Biochemist: The target is hydroxymyristoyl-ACP dehydratase from Histophilus somni: MQSEPVQNPIWLSETQEENVQIFRAKVPPDLCYFKGHFANFPLVPGVVELQWVKEKIDAYFGKEMQMNRIDNLKFQKFLRPNDEFELILKWEENKNRIGFQLKTEGEMCASGFVIFKNG

The starting design is a 67-residue minibinder: DIEEEIEELKERIREFSYVLQRENIDGSGEEMTISWGEWERLLKKMRRLVRKLLKLEEKLKEEEEEQ

The two are predicted to dock like this:
């Protein structure tokens, strides 16, 4: 029996305040996306971080919401094996979008706005 | 040569891993927009490259054990 590759972080906790969701997680050292990286410098690809964002958005809003694009996407710091990080989601109803931030040790790693399809 | 194929694939994975972060590694890059479809295409390609590498590494291990 072949085990599935590790694709997700270790989710540690979550808290909710009104229109904000905060998820705490740890980057597993055996993340499959580290394969092929230099042994001393494995870094989480930004494409993968966005998958983690998408998965939490789907859990919060259900899959019925159709994503169109991500605006103001910016990456500022890499996540490394064993880093603990926060994923912060903020629903902005008046703009029909979700802002996201990934932070480690209080420093911004990635941010952007997920824009949904609505004509 | 399977070992050469593995090393070429690792290089492709490294080059592709940072496609979204290339201009933002030092924290000074510009903001960008990415469509959902483009992101899905990139993720699928990343997963395919990783799975191919895993299979080649398993094949190499099997060949070394047979010798």
């Amino acid at each position: 029996m072949q085990s599935e590759p590790v694709q997700n972080p270790i989710w540690l906790s979550e808290t909710q305040e009104e229109n904000v969701q905060i998820f705490r997680a740890k980057v597993p050292p055996d993340l499959c996306y580290f394969k092929g990286h230099f042994a001393n410098f494995p870094l989480v690809p930004g494409v993968v971080e966005l998958q983690w964002v998408k998965e939490k958005i789907d859990a919060y809003f259900g899959k019925e919401m159709q994503m169109n694009r991500i605006d103001n996407l910016k990456f500022q710091k890499f996540l490394r094996p064993n880093d603990e990080f926060e994923l912060i989601l903020k629903w902005e109803e008046n703009k029909n979008r979700i802002g996201f931030q990934l932070k480690t040790e209080g420093e911004m790693c990635a941010s952007g706005f997920v824009i949904f399809k609505n004509g | 040569d399977i070992e050469e194929e593995i090393e070429e694939l690792k290089e492709r994975i490294r080059e592709f891993s940072y496609v979204l972060q290339r201009e933002n590694i030092d924290g000074s890059g510009e903001e960008m927009t990415i469509s959902w479809g483009e992101w899905e295409r990139l993720l699928k390609k990343m997963r395919r490259l990783v799975r191919k590498l895993l299979k080649l590494e398993e094949k190499l291990k099997e060949e070394e054990e047979e010798q």

How does it sit on the target?

Structural biologist: Its first helix lies against the target loop around G36, H37 and F38, and the following stretch meets target F75 and F78. A short binder strand pairs with the target backbone from I70 to L73. The third helix runs from target M67 and K54 across V47 to Y33 and K35. All structures and outcomes here are computed predictions, untested by experiment.

Biochemist: The first round brings the binder replacements Y18F, M32I, W39F and V50I. Do they impair binding?

Structural biologist: No, predicted binding improves, and this becomes the working design. In the first helix, F18 sheds a hydroxyl and adds target P45 to its contacts, while I32 preserves the strand pairing. In the third helix, F39 gives up tryptophan's hydrogen bond to the target V47 backbone, and the larger I50 reaches target Y33 as well as C32. Better nonpolar fit may explain the gain, but no single replacement can take the credit.

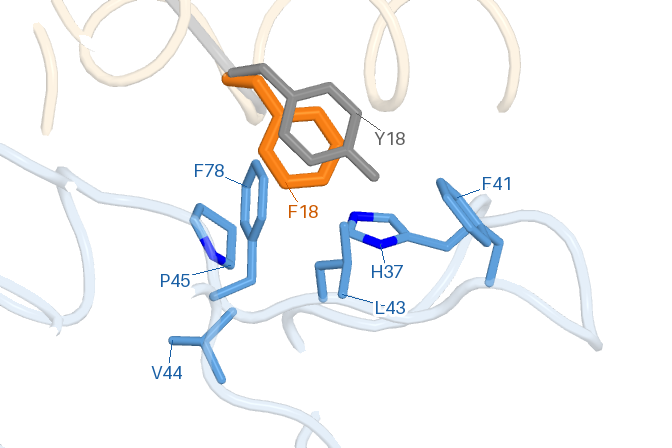
Y18F near target H37, L43, P45 and F78, with the old side chain gray, the new one orange and target residues blue. Throughout, dashed lines are the polar contacts of just the one model drawn; some don't hold up in repeat predictions, and the text doesn't count them.

Biochemist: Is N24L predicted to strengthen or weaken binding?

Structural biologist: Neither; predicted binding stays about the same, so N24 remains. In the second helix, asparagine hydrogen-bonds to the target F75 backbone. Leucine cannot, but lies along target F75 through F78, so the wider contact may offset the lost bond.

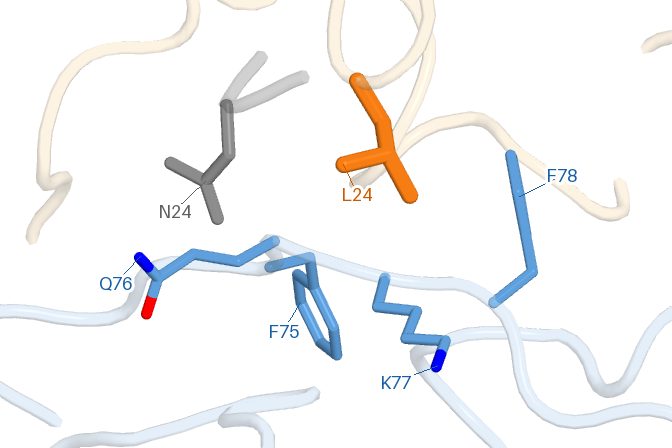
N24L beside target F75, Q76, K77 and F78, with the old binder laid onto the new pose.

Biochemist: I wonder how T33M with I50Q affects recognition of the target.

Structural biologist: Predicted recognition suffers, and neither is kept. On the strand, T33 hydrogen-bonds to target D71, whereas methionine only rests against it and R69. Q50 gains hydrogen bonds to the target backbone at Y33 and K35 but leaves C32. Those bonds may not repay the cost of stripping water from an amide, though either replacement could be responsible.

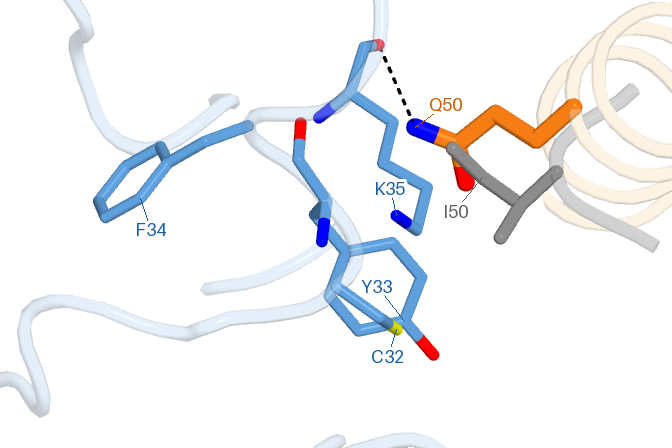
I50Q beside target C32, Y33, F34 and K35.

Biochemist: Predict the direction in which E31L, I32N, R47L and L53H shift affinity.

Structural biologist: Downward; predicted affinity drops sharply, and the working design stands. L31, just before the strand, loses glutamate's hydrogen bond to target N72. N32 keeps the backbone pairing but puts a polar group against target L73, plausibly a poor match. In the third helix, L47 trades a hydrogen bond to target Q51 for contact with Y33, while H53 stays against target K35. Their separate costs are unresolved.

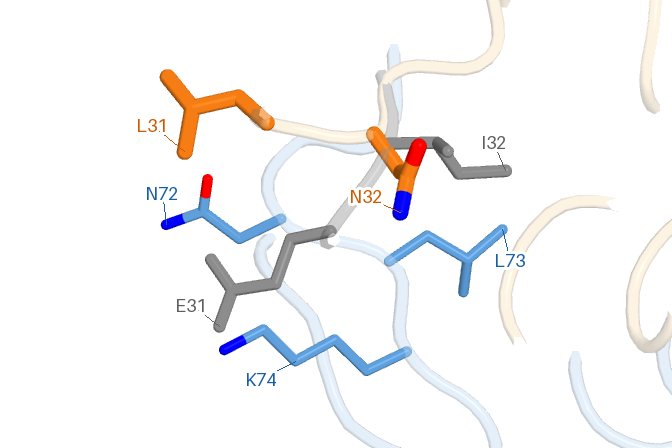
I32N and E31L beside target N72, L73 and K74.

Biochemist: Does E31L paired with I50V impair binding?

Structural biologist: No; predicted binding is left intact, though neither is adopted. L31 touches target N72 and K74 without the hydrogen bond, and V50 still meets target C32 and Y33. This suggests that E31L alone does not explain the previous drop, and that either branched side chain serves at binder position 50.

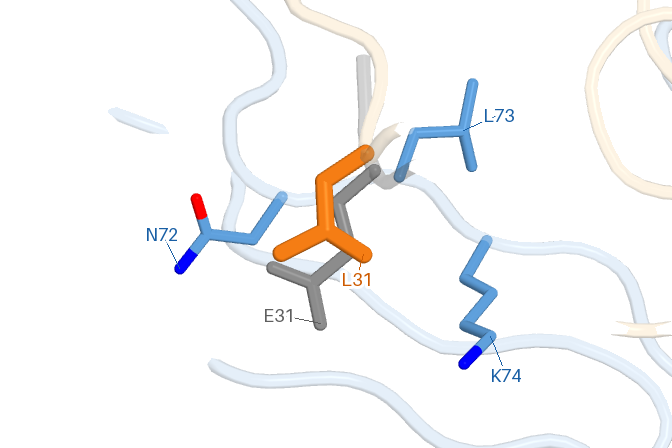
E31L beside target N72, L73 and K74.

Biochemist: Is the variant with R14D, W36E, F39W and E58V predicted to bind more strongly or more weakly?

Structural biologist: It is predicted to bind far more weakly and is set aside. D14 loses arginine's hydrogen bond to the target G36 backbone. Early in the third helix, W36 spans target K54, M67, N68, I70 and V114; glutamate retains only the M67 contact and the backbone bond to N68. Both losses are plausible causes. W39 restores the starting residue and its bond to the target V47 backbone, while binder position 58 only grazes the target's N-terminus either way.

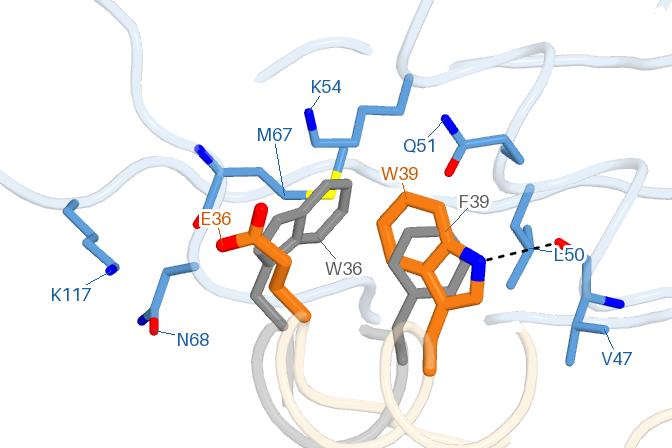
W36E and F39W among target V47, L50, Q51, K54, M67 and N68.

Biochemist: Help me understand what I34V does to recognition.

Structural biologist: Modelled recognition looks essentially the same, and I34 stays. The shorter valine loses side-chain contact with target I70 but keeps the backbone hydrogen bond, which may be what matters more at this strand position.

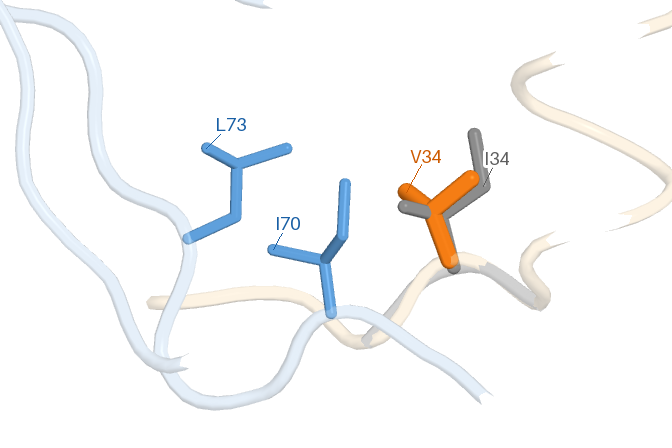
I34V beside target I70 and L73.

Biochemist: Which way does I25H shift affinity?

Structural biologist: Neither way; expected affinity is about unchanged, so I25 remains. Both residues meet target F78 from the second helix. Histidine also touches target Q76 and hydrogen-bonds to the F75 backbone, so an added bond need not bring a net gain.

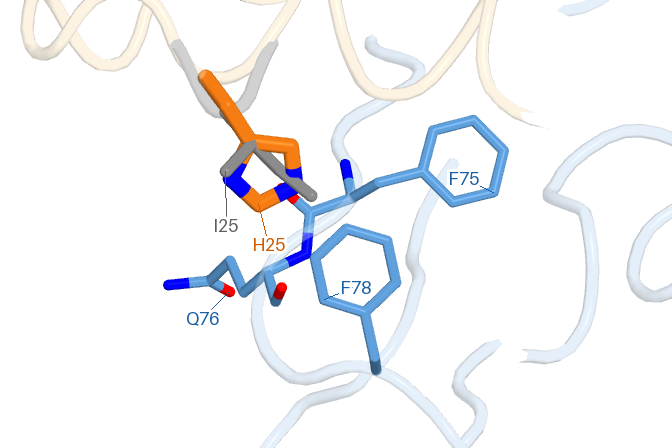
I25H beside target F75, Q76 and F78.

Biochemist: Does Q21R impair binding?

Structural biologist: No; predicted binding holds level, and the working design keeps Q21. From the loop after the first helix, glutamine hydrogen-bonds to the target backbone at V44 and G46. Arginine instead forms a salt bridge with target E49 and bonds to the Q76 backbone, still touching F75 and F78. One polar arrangement seems to substitute for the other.

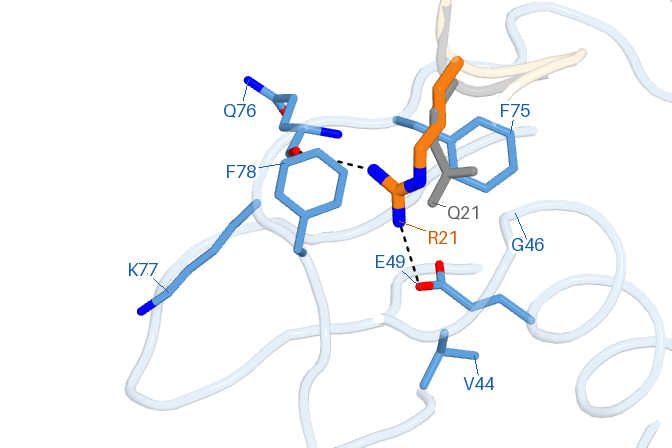
Q21R among target V44, G46, E49, F75, Q76 and F78.

Biochemist: Are K10H, L43F, R47S and E57W together predicted to strengthen or weaken binding?

Structural biologist: They are predicted to weaken it, and none is kept. H10 touches target G36 as lysine does. In the third helix, F43 adds target Y33 and V48 to leucine's contacts with V47 and Q51. However, S47 and W57 have no lasting hold on the target, forfeiting the hydrogen bond to its Q51 and the salt bridge to its K35. Those losses may outweigh the added contact, or the rigid ring may fit poorly.

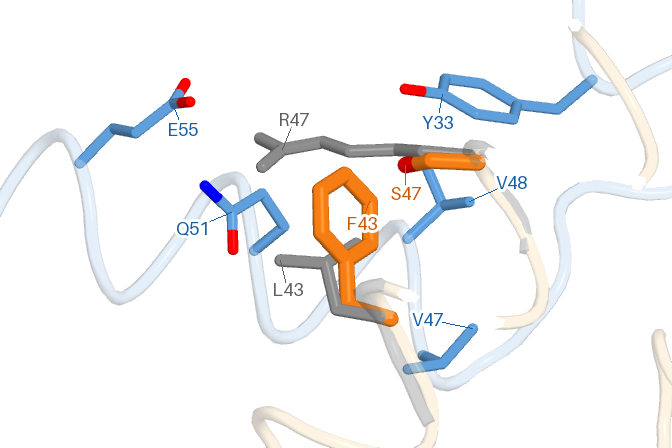
L43F and R47S near target Y33, V47, V48 and Q51.

Biochemist: I wonder what effect E23P has on recognition.

Structural biologist: Predicted recognition improves, and P23 joins the working design. Neither residue makes a persistent target contact, so direct contacts don't explain it. Proline restricts the backbone and may settle the second helix in a useful position. Neighbouring N24 now hydrogen-bonds to the target Q76 backbone, which fits that inference.

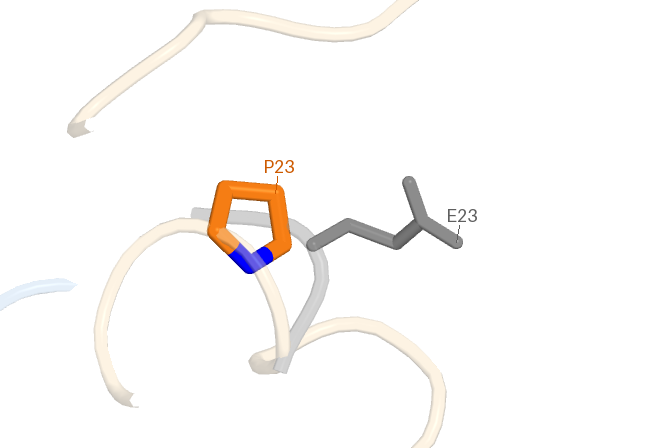
E23P, with no target residue close enough to be drawn.

Biochemist: Predict how F16V, N24M, G29N and I34V shift affinity.

Structural biologist: Predicted affinity hardly moves, and none carries forward. M24 exchanges the bond to target Q76 for contact along F75 through F78, and V34 again keeps its backbone pairing while losing side-chain contact with target I70. Before and after, binder position 16 in the first helix has no regular target partner, and loop position 29 only brushes target K74.

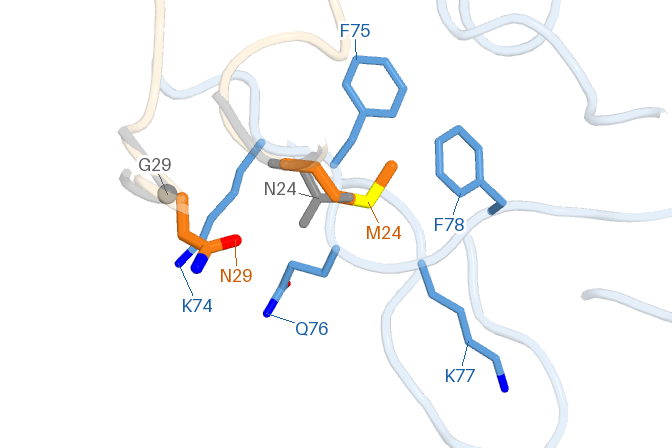
N24M and G29N near target K74, F75, Q76, K77 and F78.

Biochemist: With P23 in place, does N24L impair binding?

Structural biologist: No; computed binding is much the same, so N24 stays. Leucine again covers target F75 through F78, this time at the cost of the bond to the Q76 backbone. It still looks like an even trade.

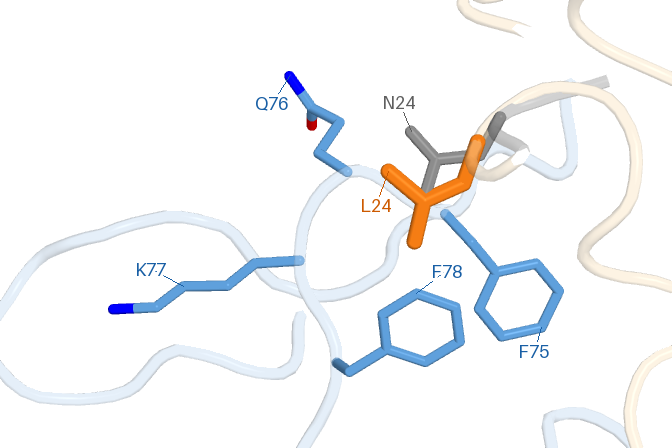
N24L beside target F75, Q76, K77 and F78.

Biochemist: Is L54V expected to strengthen or weaken binding?

Structural biologist: Neither; predicted binding is similar, and L54 is retained. Late in the third helix, valine keeps contact with target K35 but no longer reaches P5. Binder E57 also loses its salt bridge, while binder R47 gains a hydrogen bond to target Y33, so this end seems to tolerate some rearrangement.

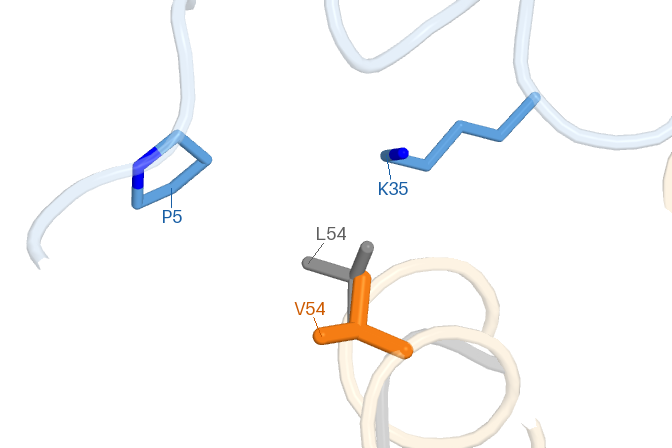
L54V beside target P5 and K35.

Biochemist: How does N24L combined with L43M affect recognition?

Structural biologist: Recognition is predicted to improve, and both enter the working design. L24 makes the same trade as before. M43 keeps leucine's contacts with target V47 and Q51 and extends to Y33 and V48, perhaps because its flexible, unbranched chain follows that largely nonpolar surface. Since N24L alone is neutral in the same design, L43M appears to make the difference, either by itself or in cooperation with L24.

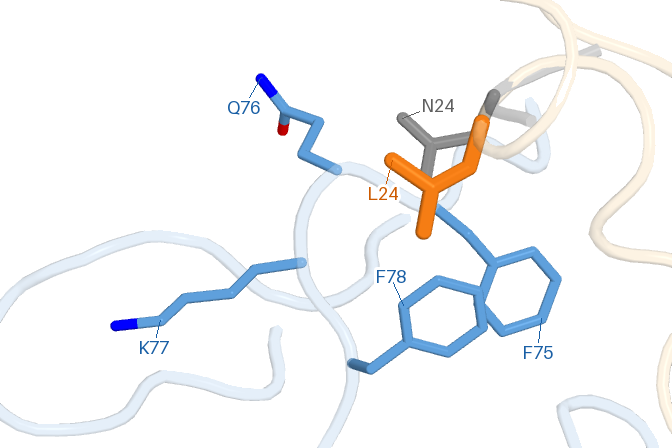
N24L beside target F75, Q76, K77 and F78.

Biochemist: In which direction do G29Y and E57F shift affinity?

Structural biologist: Downward; predicted affinity falls, and both are dropped. Where glycine only skims target K74, Y29 bonds to it through the binder backbone and meets target F75 and F78. But binder Q21 loses its bond to target V44, and F57 gives up the salt bridge to target K35. The loop may need glycine's flexibility, or the lost charge may matter, although the L54V round loses that bridge without evident cost.

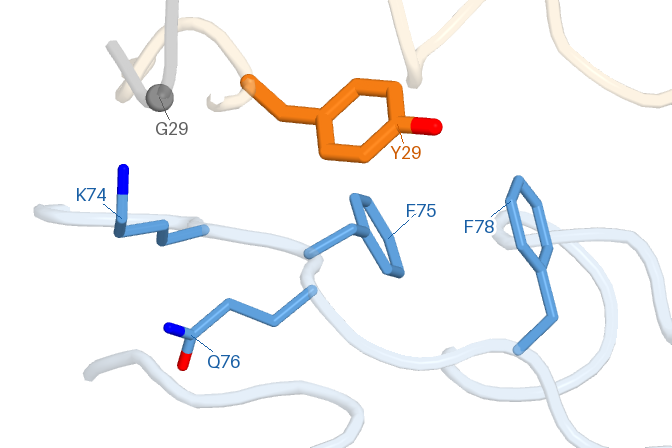
G29Y beside target K74, F75, Q76 and F78.

Biochemist: Do L20G, E31I, W36V and M43L impair binding?

Structural biologist: Yes, predicted binding is greatly impaired, and the working design is unchanged. In the loops, G20 loses leucine's contact with target V47, and I31 cannot hydrogen-bond to target N72. V36 keeps the backbone bond to target N68 but falls short of K54, I70 and V114. Binder L43 lacks methionine's contact with target V47. Both rounds that remove W36 fare very poorly, which suggests its large ring matters, though neither isolates it.

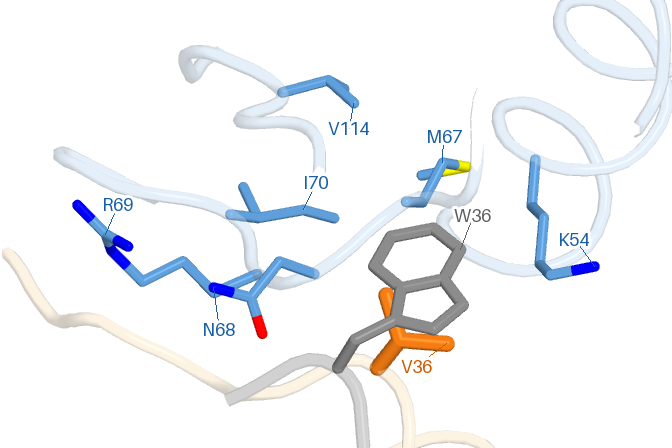
W36V among target K54, M67, N68, I70 and V114.

Biochemist: Which design is best overall?

Structural biologist: The one carrying Y18F, E23P, N24L, M32I, W39F, L43M and V50I. It is predicted to bind far better than the start, and its interface is modelled with confidence. Its sequence is: DIEEEIEELKERIREFSFVLQRPLIDGSGEEITISWGEFERLMKKMRRLIRKLLKLEEKLKEEEEEQ

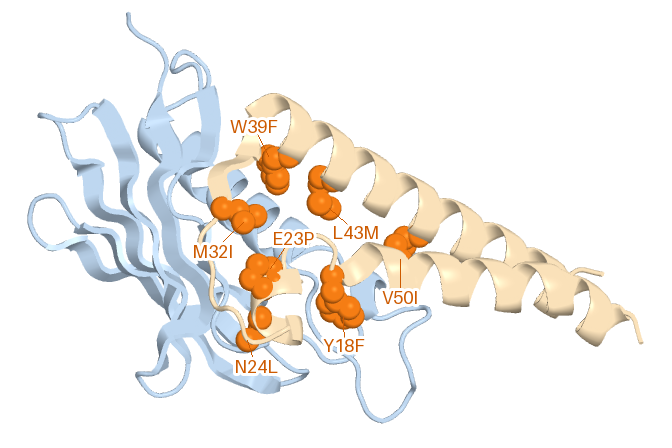
The whole final complex, with the target pale blue, the binder pale orange and side chains that differ from the start as orange spheres.

Biochemist: What does this target want from a binder?

Structural biologist: The predictions favor a strand paired with target I70 to L73, with nonpolar side chains at binder positions 32 and 34 and T33 bonding to target D71. Along the third helix, they favor tryptophan at 36 against target M67, I70 and V114, an aromatic at 39 and methionine at 43 over target V47, and isoleucine or valine at 50 beside target C32 and Y33. Around target F78, they favor binder F18 and proline at 23, while positions 21, 24 and 25 accept some variety.

They also favor keeping the polar links from binder R14 to target G36 and, less certainly, from binder E57 to target K35. The things to avoid are a small or charged residue at binder position 36, an acid at 14, polar residues at 32 or 50, glycine at 20, and aromatics at 29 or 57. Each of those warnings comes from combined replacements, so each remains an inference.